# Side-chain replacements in a nanobody against a DUF5615 domain

The target is a bacterial DUF5615 domain-containing protein.

Target sequence: MKLLLDQNLSHKLIAILESEYPGSRHVRDLQLSRADDDTVWDFAAKNGFAIVSKDADFLNRSLLKWHPPKVIQLCLGNCTTSRIREVLLKERDAIDDFFSRPEESVLILE

Starting nanobody, numbered sequentially along the chain: EVQLVESGGGLVQAGGSLRLSCVASGITLGDGFMAWYRQPPGNERDWVATIYDKYIDYADSVKGRFTVSRDNAKNTLYLQMNSLEPEDTATYYCWDFAHEIWGQGTLVTVSS

Structure prediction before any mutation:
């Protein structure tokens, strides 16, 4: 299970998440930060990533196109990178269940 | 065996041009995610260019002078380098994301 972190998330999360979500990447570290959302979407689908994002653009794409890729929508408001880490680690079981269910395309974490 | 082999490096005068090739074997490049990096003498590898399907991006220092392209019939990634400057002197590497492999590198030396 690997995550692709959107530009609005800190790239520093990758090092913190390495043991729990091995193979995860940030769009900046892949030099995709200037790519449009269609390119990021297609890249994630073809390379087995789930997209993690704070804004609704990927949520809306998921509603139209479904998975792959699956989308984890963060609805945490103004938050620190430490808070995002806490949520992704705390909700690990829910995220694993989400990935196992073909009938679910978006997981909202609050 | 999956391999990437770079070629086309050499010595060139400032203002000159070179075309680098990266030939893949054991895999089909297709529209996959690949990149060029370079390592100047005594320094770390720096990103140069990325290609994924129709998406292409360049480091600001090479934009307008370098062009990445791909020939799937030859299973080859190219880097066309124009208006070369002494600061472009480096060993150039291609990188394939899917297999996380590097080529062995090809040295480019730009003399003033």
């Amino acid at each position: 299970m690997k995550l692709l972190l959107d530009q609005n998330l800190s790239h520093k999360l990758i090092a913190i998440l390495e043991s729990e979500y091995p193979g995860s990447r940030h769009v900046r570290d892949l030099q995709l930060s200037r790519a449009d959302d269609d390119t990021v979407w297609d890249f994630a689908a073809k390379n087995g990533f789930a997209i993690v994002s704070k804004d609704a653009d990927f949520l809306n794409r998921s509603l139209l196109k479904w998975h792959p890729p699956k989308v984890i929508q963060l609805c945490l408001g103004n938050c620190t990178t430490s808070r995002i880490r806490e949520v992704l680690l705390k909700e690990r079981d829910a995220i694993d269940d989400f990935f196992s269910r073909p009938e679910e395309s978006v997981l909202i974490l609050e | 065996e999956v391999q990437l082999v770079e070629s086309g490096g050499g010595l060139v005068q400032a203002g000159g041009s070179l075309r680098l090739s990266c030939v893949a074997s054991g895999i089909t490049l297709g529209d996959g995610f690949m990149a060029w990096y370079r390592q100047p003498p005594g320094n770390e590898r720096d990103w140069v260019a990325t290609i994924y399907d129709k998406y292409i991006d360049y480091a600001d220092s090479v934009k307008g002078r370098f062009t990445v392209s791909r020939d799937n019939a030859k299973n080859t990634l190219y880097l066309q380098m124009n208006s070369l400057e002494p600061e472009d002197t480096a060993t150039y590497y291609c990188w394939d994301f899917a297999h996380e492999i590097w080529g062995q590198g090809t040295l480019v030396t730009v003399s003033s």

Every structure described here, and every gain or loss, is a computational estimate rather than a measurement.

## Step 1: T50->A

Replacing the binder's T50, in CDR2, with alanine is computed to be unfavorable. Threonine only grazes the target's L30 and Q31, and alanine grazes Q31 alone. Elsewhere, the binder's Y52 loses a hydrogen bond to the backbone of target F43, and its Y55 loses contact with target R34. Threonine may therefore help to position its CDR2 neighbors. The starting design remains the incumbent.

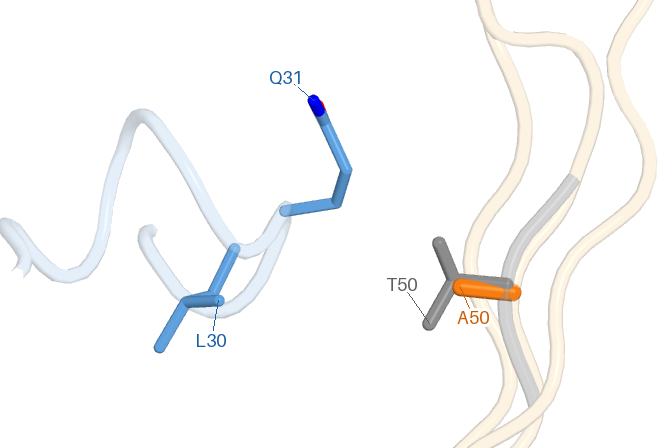
T50->A beside target L30 and Q31, with the old side chain gray, the new one orange and target residues blue. The close-ups each come from a single predicted structure, whose polar contacts are dashed; a bond that most other predictions lack is treated as absent in the text.

## Step 2: Y52->F

The CDR2 replacement Y52->F outperforms the incumbent in silico and is carried forward. Tyrosine lies against the target's T39 and F43, with hydrogen bonds to D42 and the F43 backbone. Phenylalanine gives up those bonds but packs against T39, D42, F43 and K46, while the backbone of binder Y58 gains a hydrogen bond to target R34. This helical surface seems to value the ring more than the hydroxyl, which is costly to strip of water.

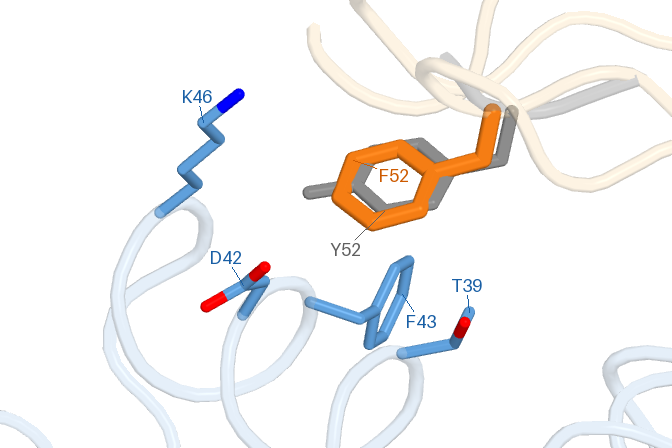
Y52->F with target T39, D42, F43 and K46.

## Step 3: Y55->W and F97->S

Combining Y55->W in CDR2 with F97->S in CDR3 ranks far worse, and no reliable binding mode is predicted. In the incumbent, Y55 hydrogen-bonds to the backbone of target Q31 and rests on L32, A35 and T39. The binder's F97 covers target R25, L30, F43, N47 and F49. Tryptophan may be too bulky and serine too small, but their effects cannot be separated. Neither is kept.

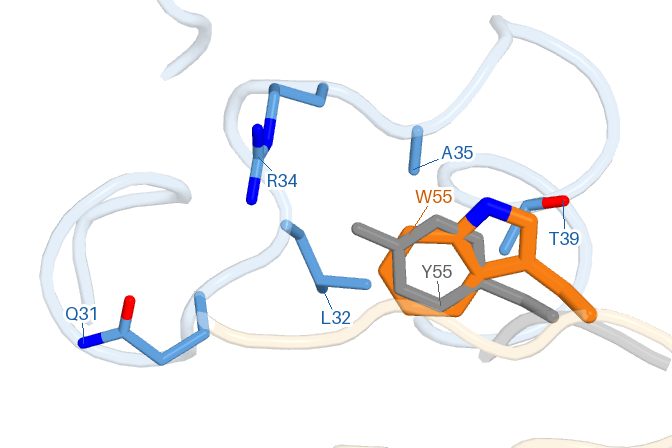
Y55->W with target Q31, L32, R34, A35 and T39.

## Step 4: F33->V

With F33->V in CDR1, the design underperforms by a wide margin in silico. Phenylalanine reaches the target's hydrophobic L30, L32 and F43, whereas valine reaches only F43. The binder also loses the hydrogen bond from Y55 to target Q31 and the contact of F97 with target N47, although its E100 gains a salt bridge to target R25. Valine is probably too short to fill this space, and F33 stays.

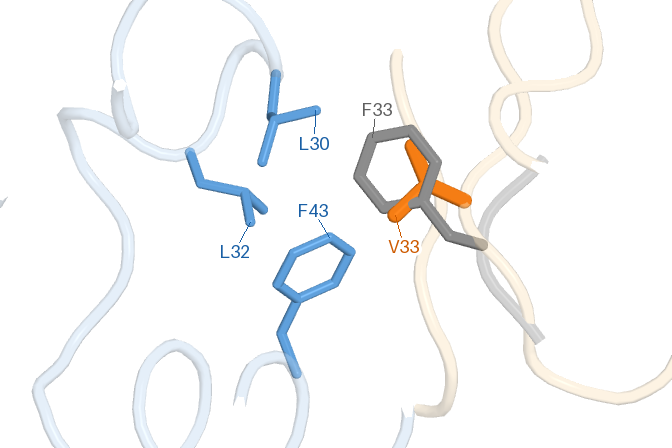
F33->V with target L30, L32 and F43.

## Step 5: Y55->Q

Y55->Q in CDR2 is predicted to be strongly deleterious and is discarded. The complex cannot be modelled with confidence, so the new contacts are unknown. Glutamine can donate a hydrogen bond, but it lacks the broad ring that tyrosine lays over target L32, A35 and T39. Polarity alone appears insufficient.

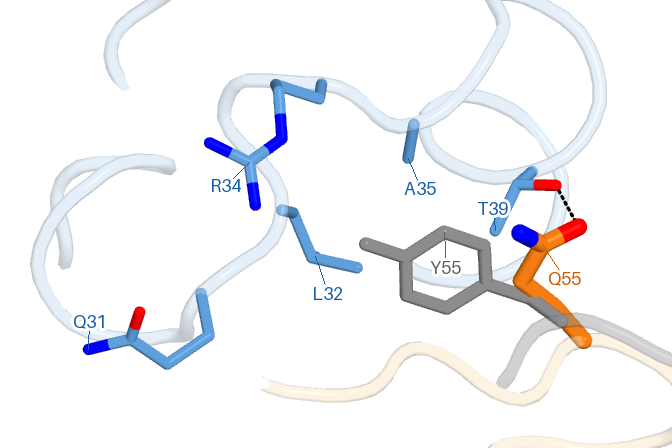
Y55->Q with target Q31, L32, R34, A35 and T39.

## Step 6: F97->I

Isoleucine in place of F97 in CDR3 ranks worse, so the incumbent stands. Of the target residues that phenylalanine touches, only F43 remains in contact, and R25, L30, N47 and F49 are lost. Both side chains are hydrophobic, which suggests that the reach and flat shape of the ring matter here.

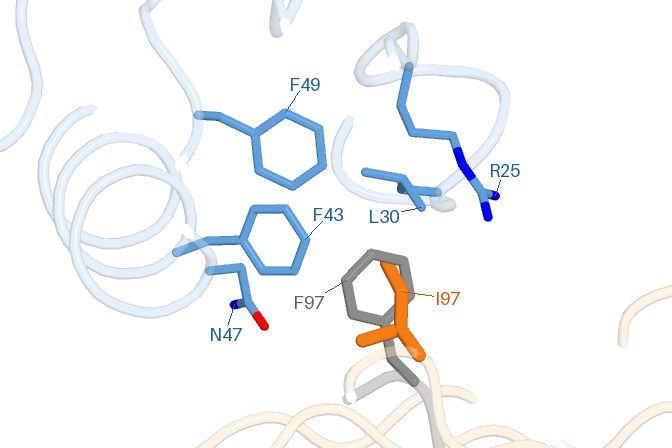
F97->I with target R25, L30, F43, N47 and F49.

## Step 7: F52->D and F97->L

Together, F52->D in CDR2 and F97->L in CDR3 are computed to be highly unfavorable, and both are dropped. No dependable model of the complex emerges. The pair removes two rings that pack on target F43, and aspartate would also bring a negative charge near target D42. Either replacement, or both, could be responsible.

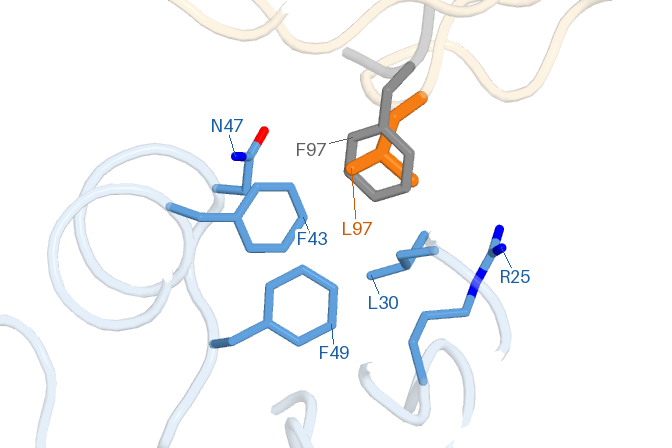
F97->L with target R25, L30, F43, N47 and F49.

## Step 8: F97->K

The CDR3 replacement F97->K ranks far below the incumbent and leaves the binder's placement uncertain. Lysine would put a positive charge where the ring meets target L30, F43 and F49, and close to the positive R25. Lost packing and an ill-suited charge are both plausible causes. F97 is retained.

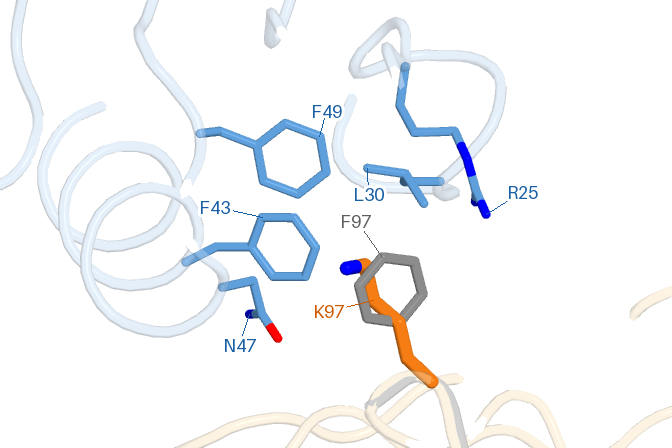
F97->K laid onto the earlier design's pose, with target R25, L30, F43, N47 and F49.

## Step 9: Y55->T

Threonine at CDR2 position 55 greatly underperforms tyrosine in silico and is set aside. The prediction settles on no trustworthy arrangement. Threonine retains a hydroxyl, but its short side chain is unlikely to reach the backbone of target Q31 while also covering L32, A35 and T39.

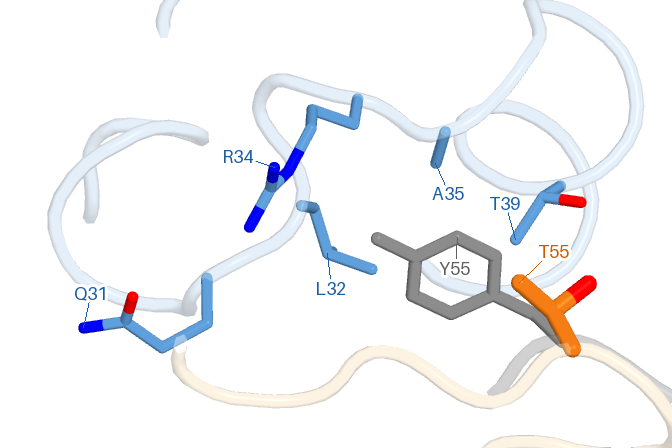
Y55->T laid onto the earlier design's pose, with target Q31, L32, R34, A35 and T39.

## Step 10: D53->G and D57->N

The CDR2 pair D53->G and D57->N is predicted to be beneficial, and both enter the incumbent. The binder's D53 sits near the like-charged target D42, while glycine makes no persistent contact and presumably relieves that repulsion. At position 57, asparagine trades aspartate's salt bridge with target R34 for a hydrogen bond to the backbone of target Q31. The bond from binder Y58 to R34 also disappears.

Neither replacement can be credited alone, but these links to R34 appear dispensable in this combination.

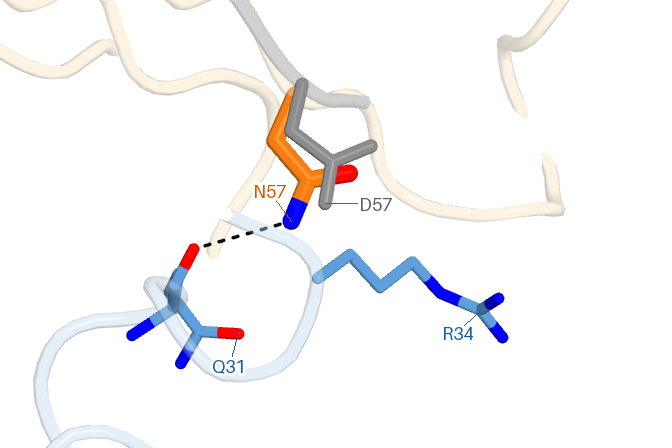
D57->N with target Q31 and R34.

## Step 11: F33->W and Y55->L

A design carrying F33->W in CDR1 and Y55->L in CDR2 ranks much worse, with no credible docked structure. Tryptophan may crowd the target's L30, L32 and F43, where phenylalanine fits. Leucine's side chain cannot reproduce tyrosine's hydrogen bond to the target Q31 backbone. The share of each is unknown, and neither is adopted.

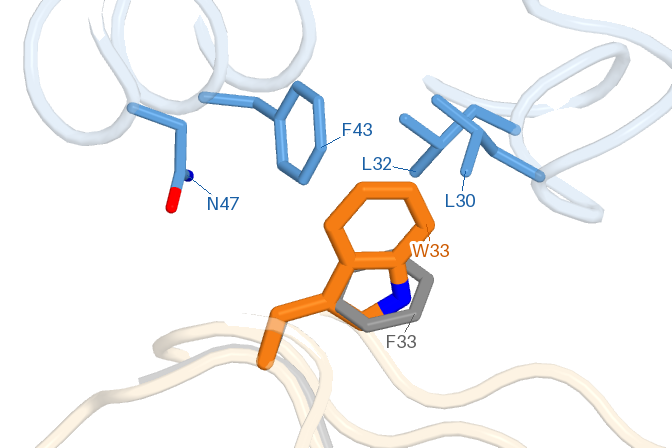
F33->W laid onto the earlier design's pose, with target L30, L32, F43 and N47.

## Step 12: F52->R

F52->R in CDR2 is computed to be very unfavorable and is rejected. Arginine could in principle pair with target D42, yet no convincing complex is predicted. It would also approach the positive K46 and remove the ring from T39 and F43. The site seems to favor compact nonpolar packing despite its charged residues.

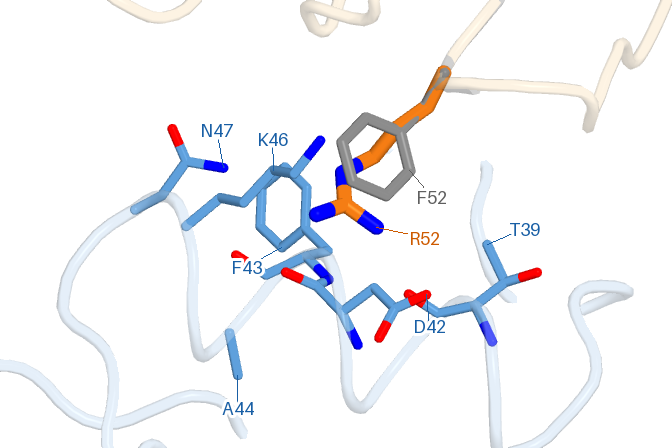
F52->R laid onto the earlier design's pose, with target T39, D42, F43, A44, K46 and N47.

## Step 13: Y55->M

In silico, Y55->M in CDR2 severely underperforms the incumbent, which keeps its tyrosine. The binder again has no well-defined position. Methionine offers nonpolar bulk for target L32 and A35, but no ring and no side-chain donor for the Q31 backbone. Together with the glutamine and threonine results, this suggests that the site needs tyrosine's combination of shape and hydrogen bonding.

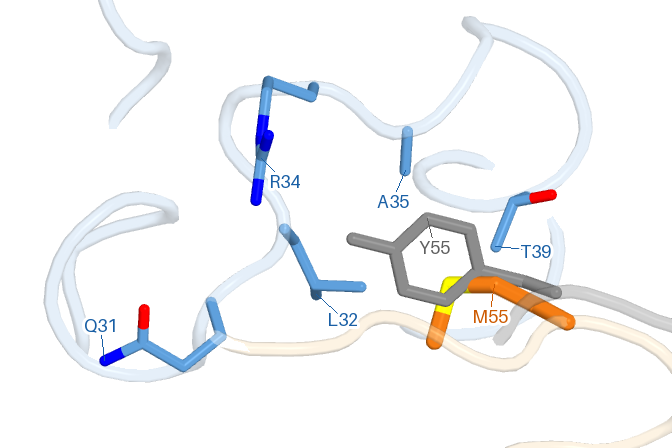
Y55->M with target Q31, L32, R34, A35 and T39.

## Step 14: F33->L

Leucine in place of F33 in CDR1 ranks better and joins the incumbent. It keeps the contacts with target L32 and F43 but loses L30, and the binder's E100 gains a salt bridge to target R25. That bridge also appears with valine, so it is not sufficient for a gain. Leucine may succeed by being less bulky than phenylalanine while still reaching L32, which valine misses.

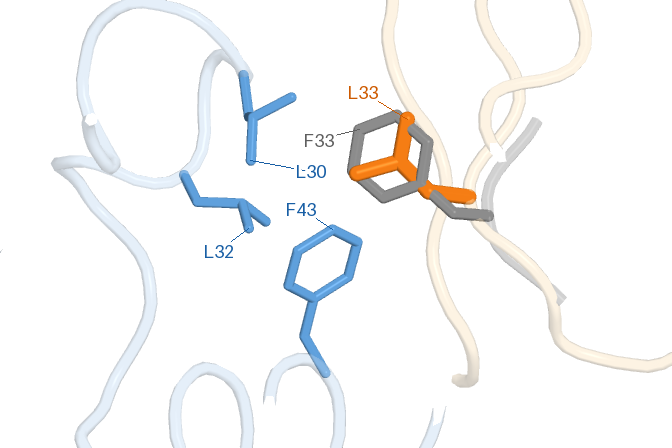
F33->L with target L30, L32 and F43.

## Step 15: T50->L

The prediction for T50->L in CDR2 is deleterious, so threonine stays. Its glancing contacts with target L30 and Q31 give way to firmer packing on Q31, but the salt bridge between binder E100 and target R25 is lost. The larger side chain may shift how the binder sits. Since alanine also ranks worse, threonine's size or hydroxyl seems to suit this position.

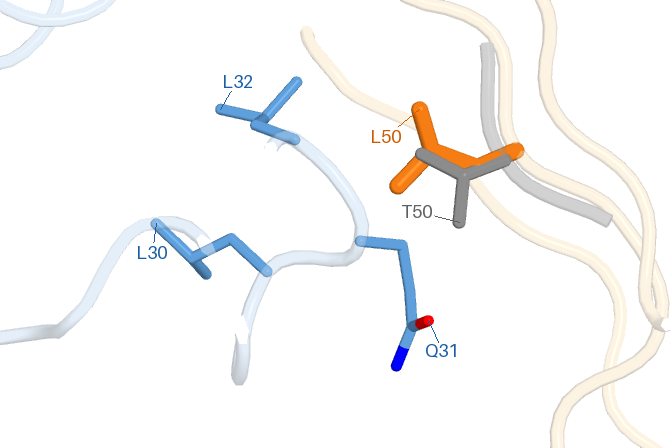
T50->L with target L30, Q31 and L32.

## Step 16: M34->V and T50->L

Pairing M34->V in CDR1 with T50->L in CDR2 underperforms in silico, and neither is kept. Leucine again packs on target Q31, where threonine makes only light contact. Binder position 34 has no lasting contact with the target as either methionine or valine. T50->L is unfavorable alone and valine does not rescue it, but the contacts offer little further explanation.

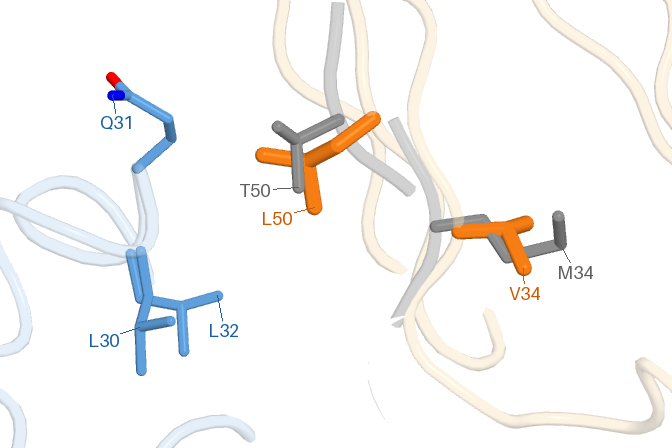
T50->L and M34->V with target L30, Q31 and L32.

## Step 17: G32->N and F52->W

G32->N in CDR1 with F52->W in CDR2 is computed to be strongly unfavorable, leaving the incumbent unchanged. Binder position 32 only brushes target K46, before and after. Tryptophan retains target F43 and K46 but loses T39 and D42, so the larger ring may fit the helix poorly. Replacing a flexible glycine could also strain CDR1, and the two effects are not isolated.

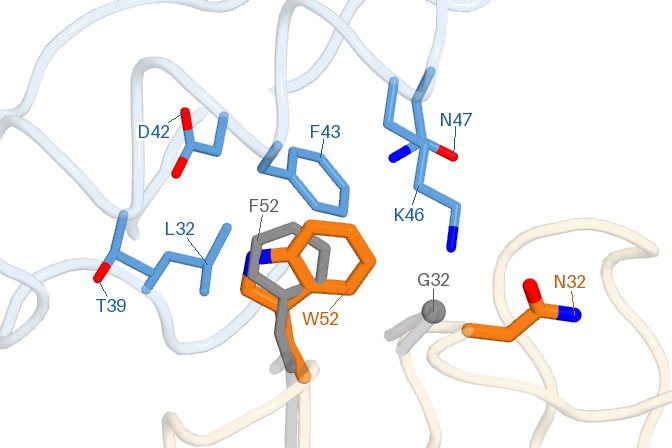
F52->W and G32->N with target L32, T39, D42, F43, K46 and N47.

## What the predictions favor

The best design carries F33->L, Y52->F, D53->G and D57->N. It ranks far better than the start, and its interface is predicted with confidence.

Final sequence: EVQLVESGGGLVQAGGSLRLSCVASGITLGDGLMAWYRQPPGNERDWVATIFGKYINYADSVKGRFTVSRDNAKNTLYLQMNSLEPEDTATYYCWDFAHEIWGQGTLVTVSS

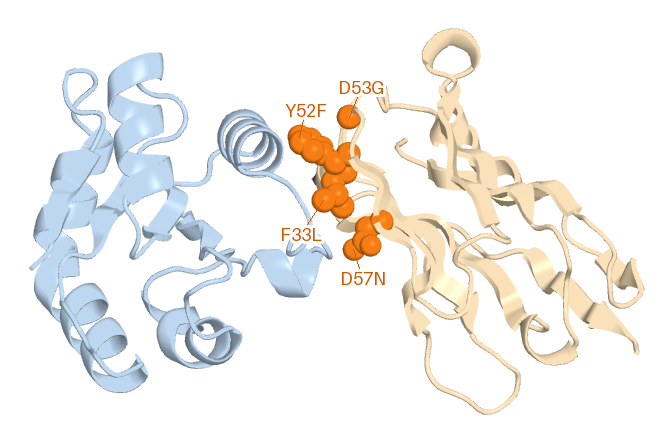
The whole final complex, with the target pale blue, the binder pale orange and side chains that differ from the start as orange spheres.

The predictions favor a nonpolar cluster around the target's F43. The binder supplies leucine at 33, which also reaches target L32, and phenylalanine at 52, which lies along target T39, D42 and K46. Phenylalanine at 97 extends the cluster to target R25, L30, N47 and F49.

At the target loop containing Q31, the models prefer tyrosine at binder position 55 for both packing and a backbone hydrogen bond, and threonine at 50. The framework's W47 also rests on Q31. Glycine at 53 and asparagine at 57 are favored as a pair, removing an acid near target D42 and adding another bond to the Q31 backbone. Binder E100 pairs with target R25, while the like-charge approach of binder K63 to target R34 remains untested.

The predictions argue against losing the ring at binder position 55 or 97, placing a positive charge at 52 or 97, shortening 33 to valine, and changing 50 to alanine or leucine. Tryptophan at 33, 52 or 55 appears only in poorly ranked pairs, so the case against it is less certain.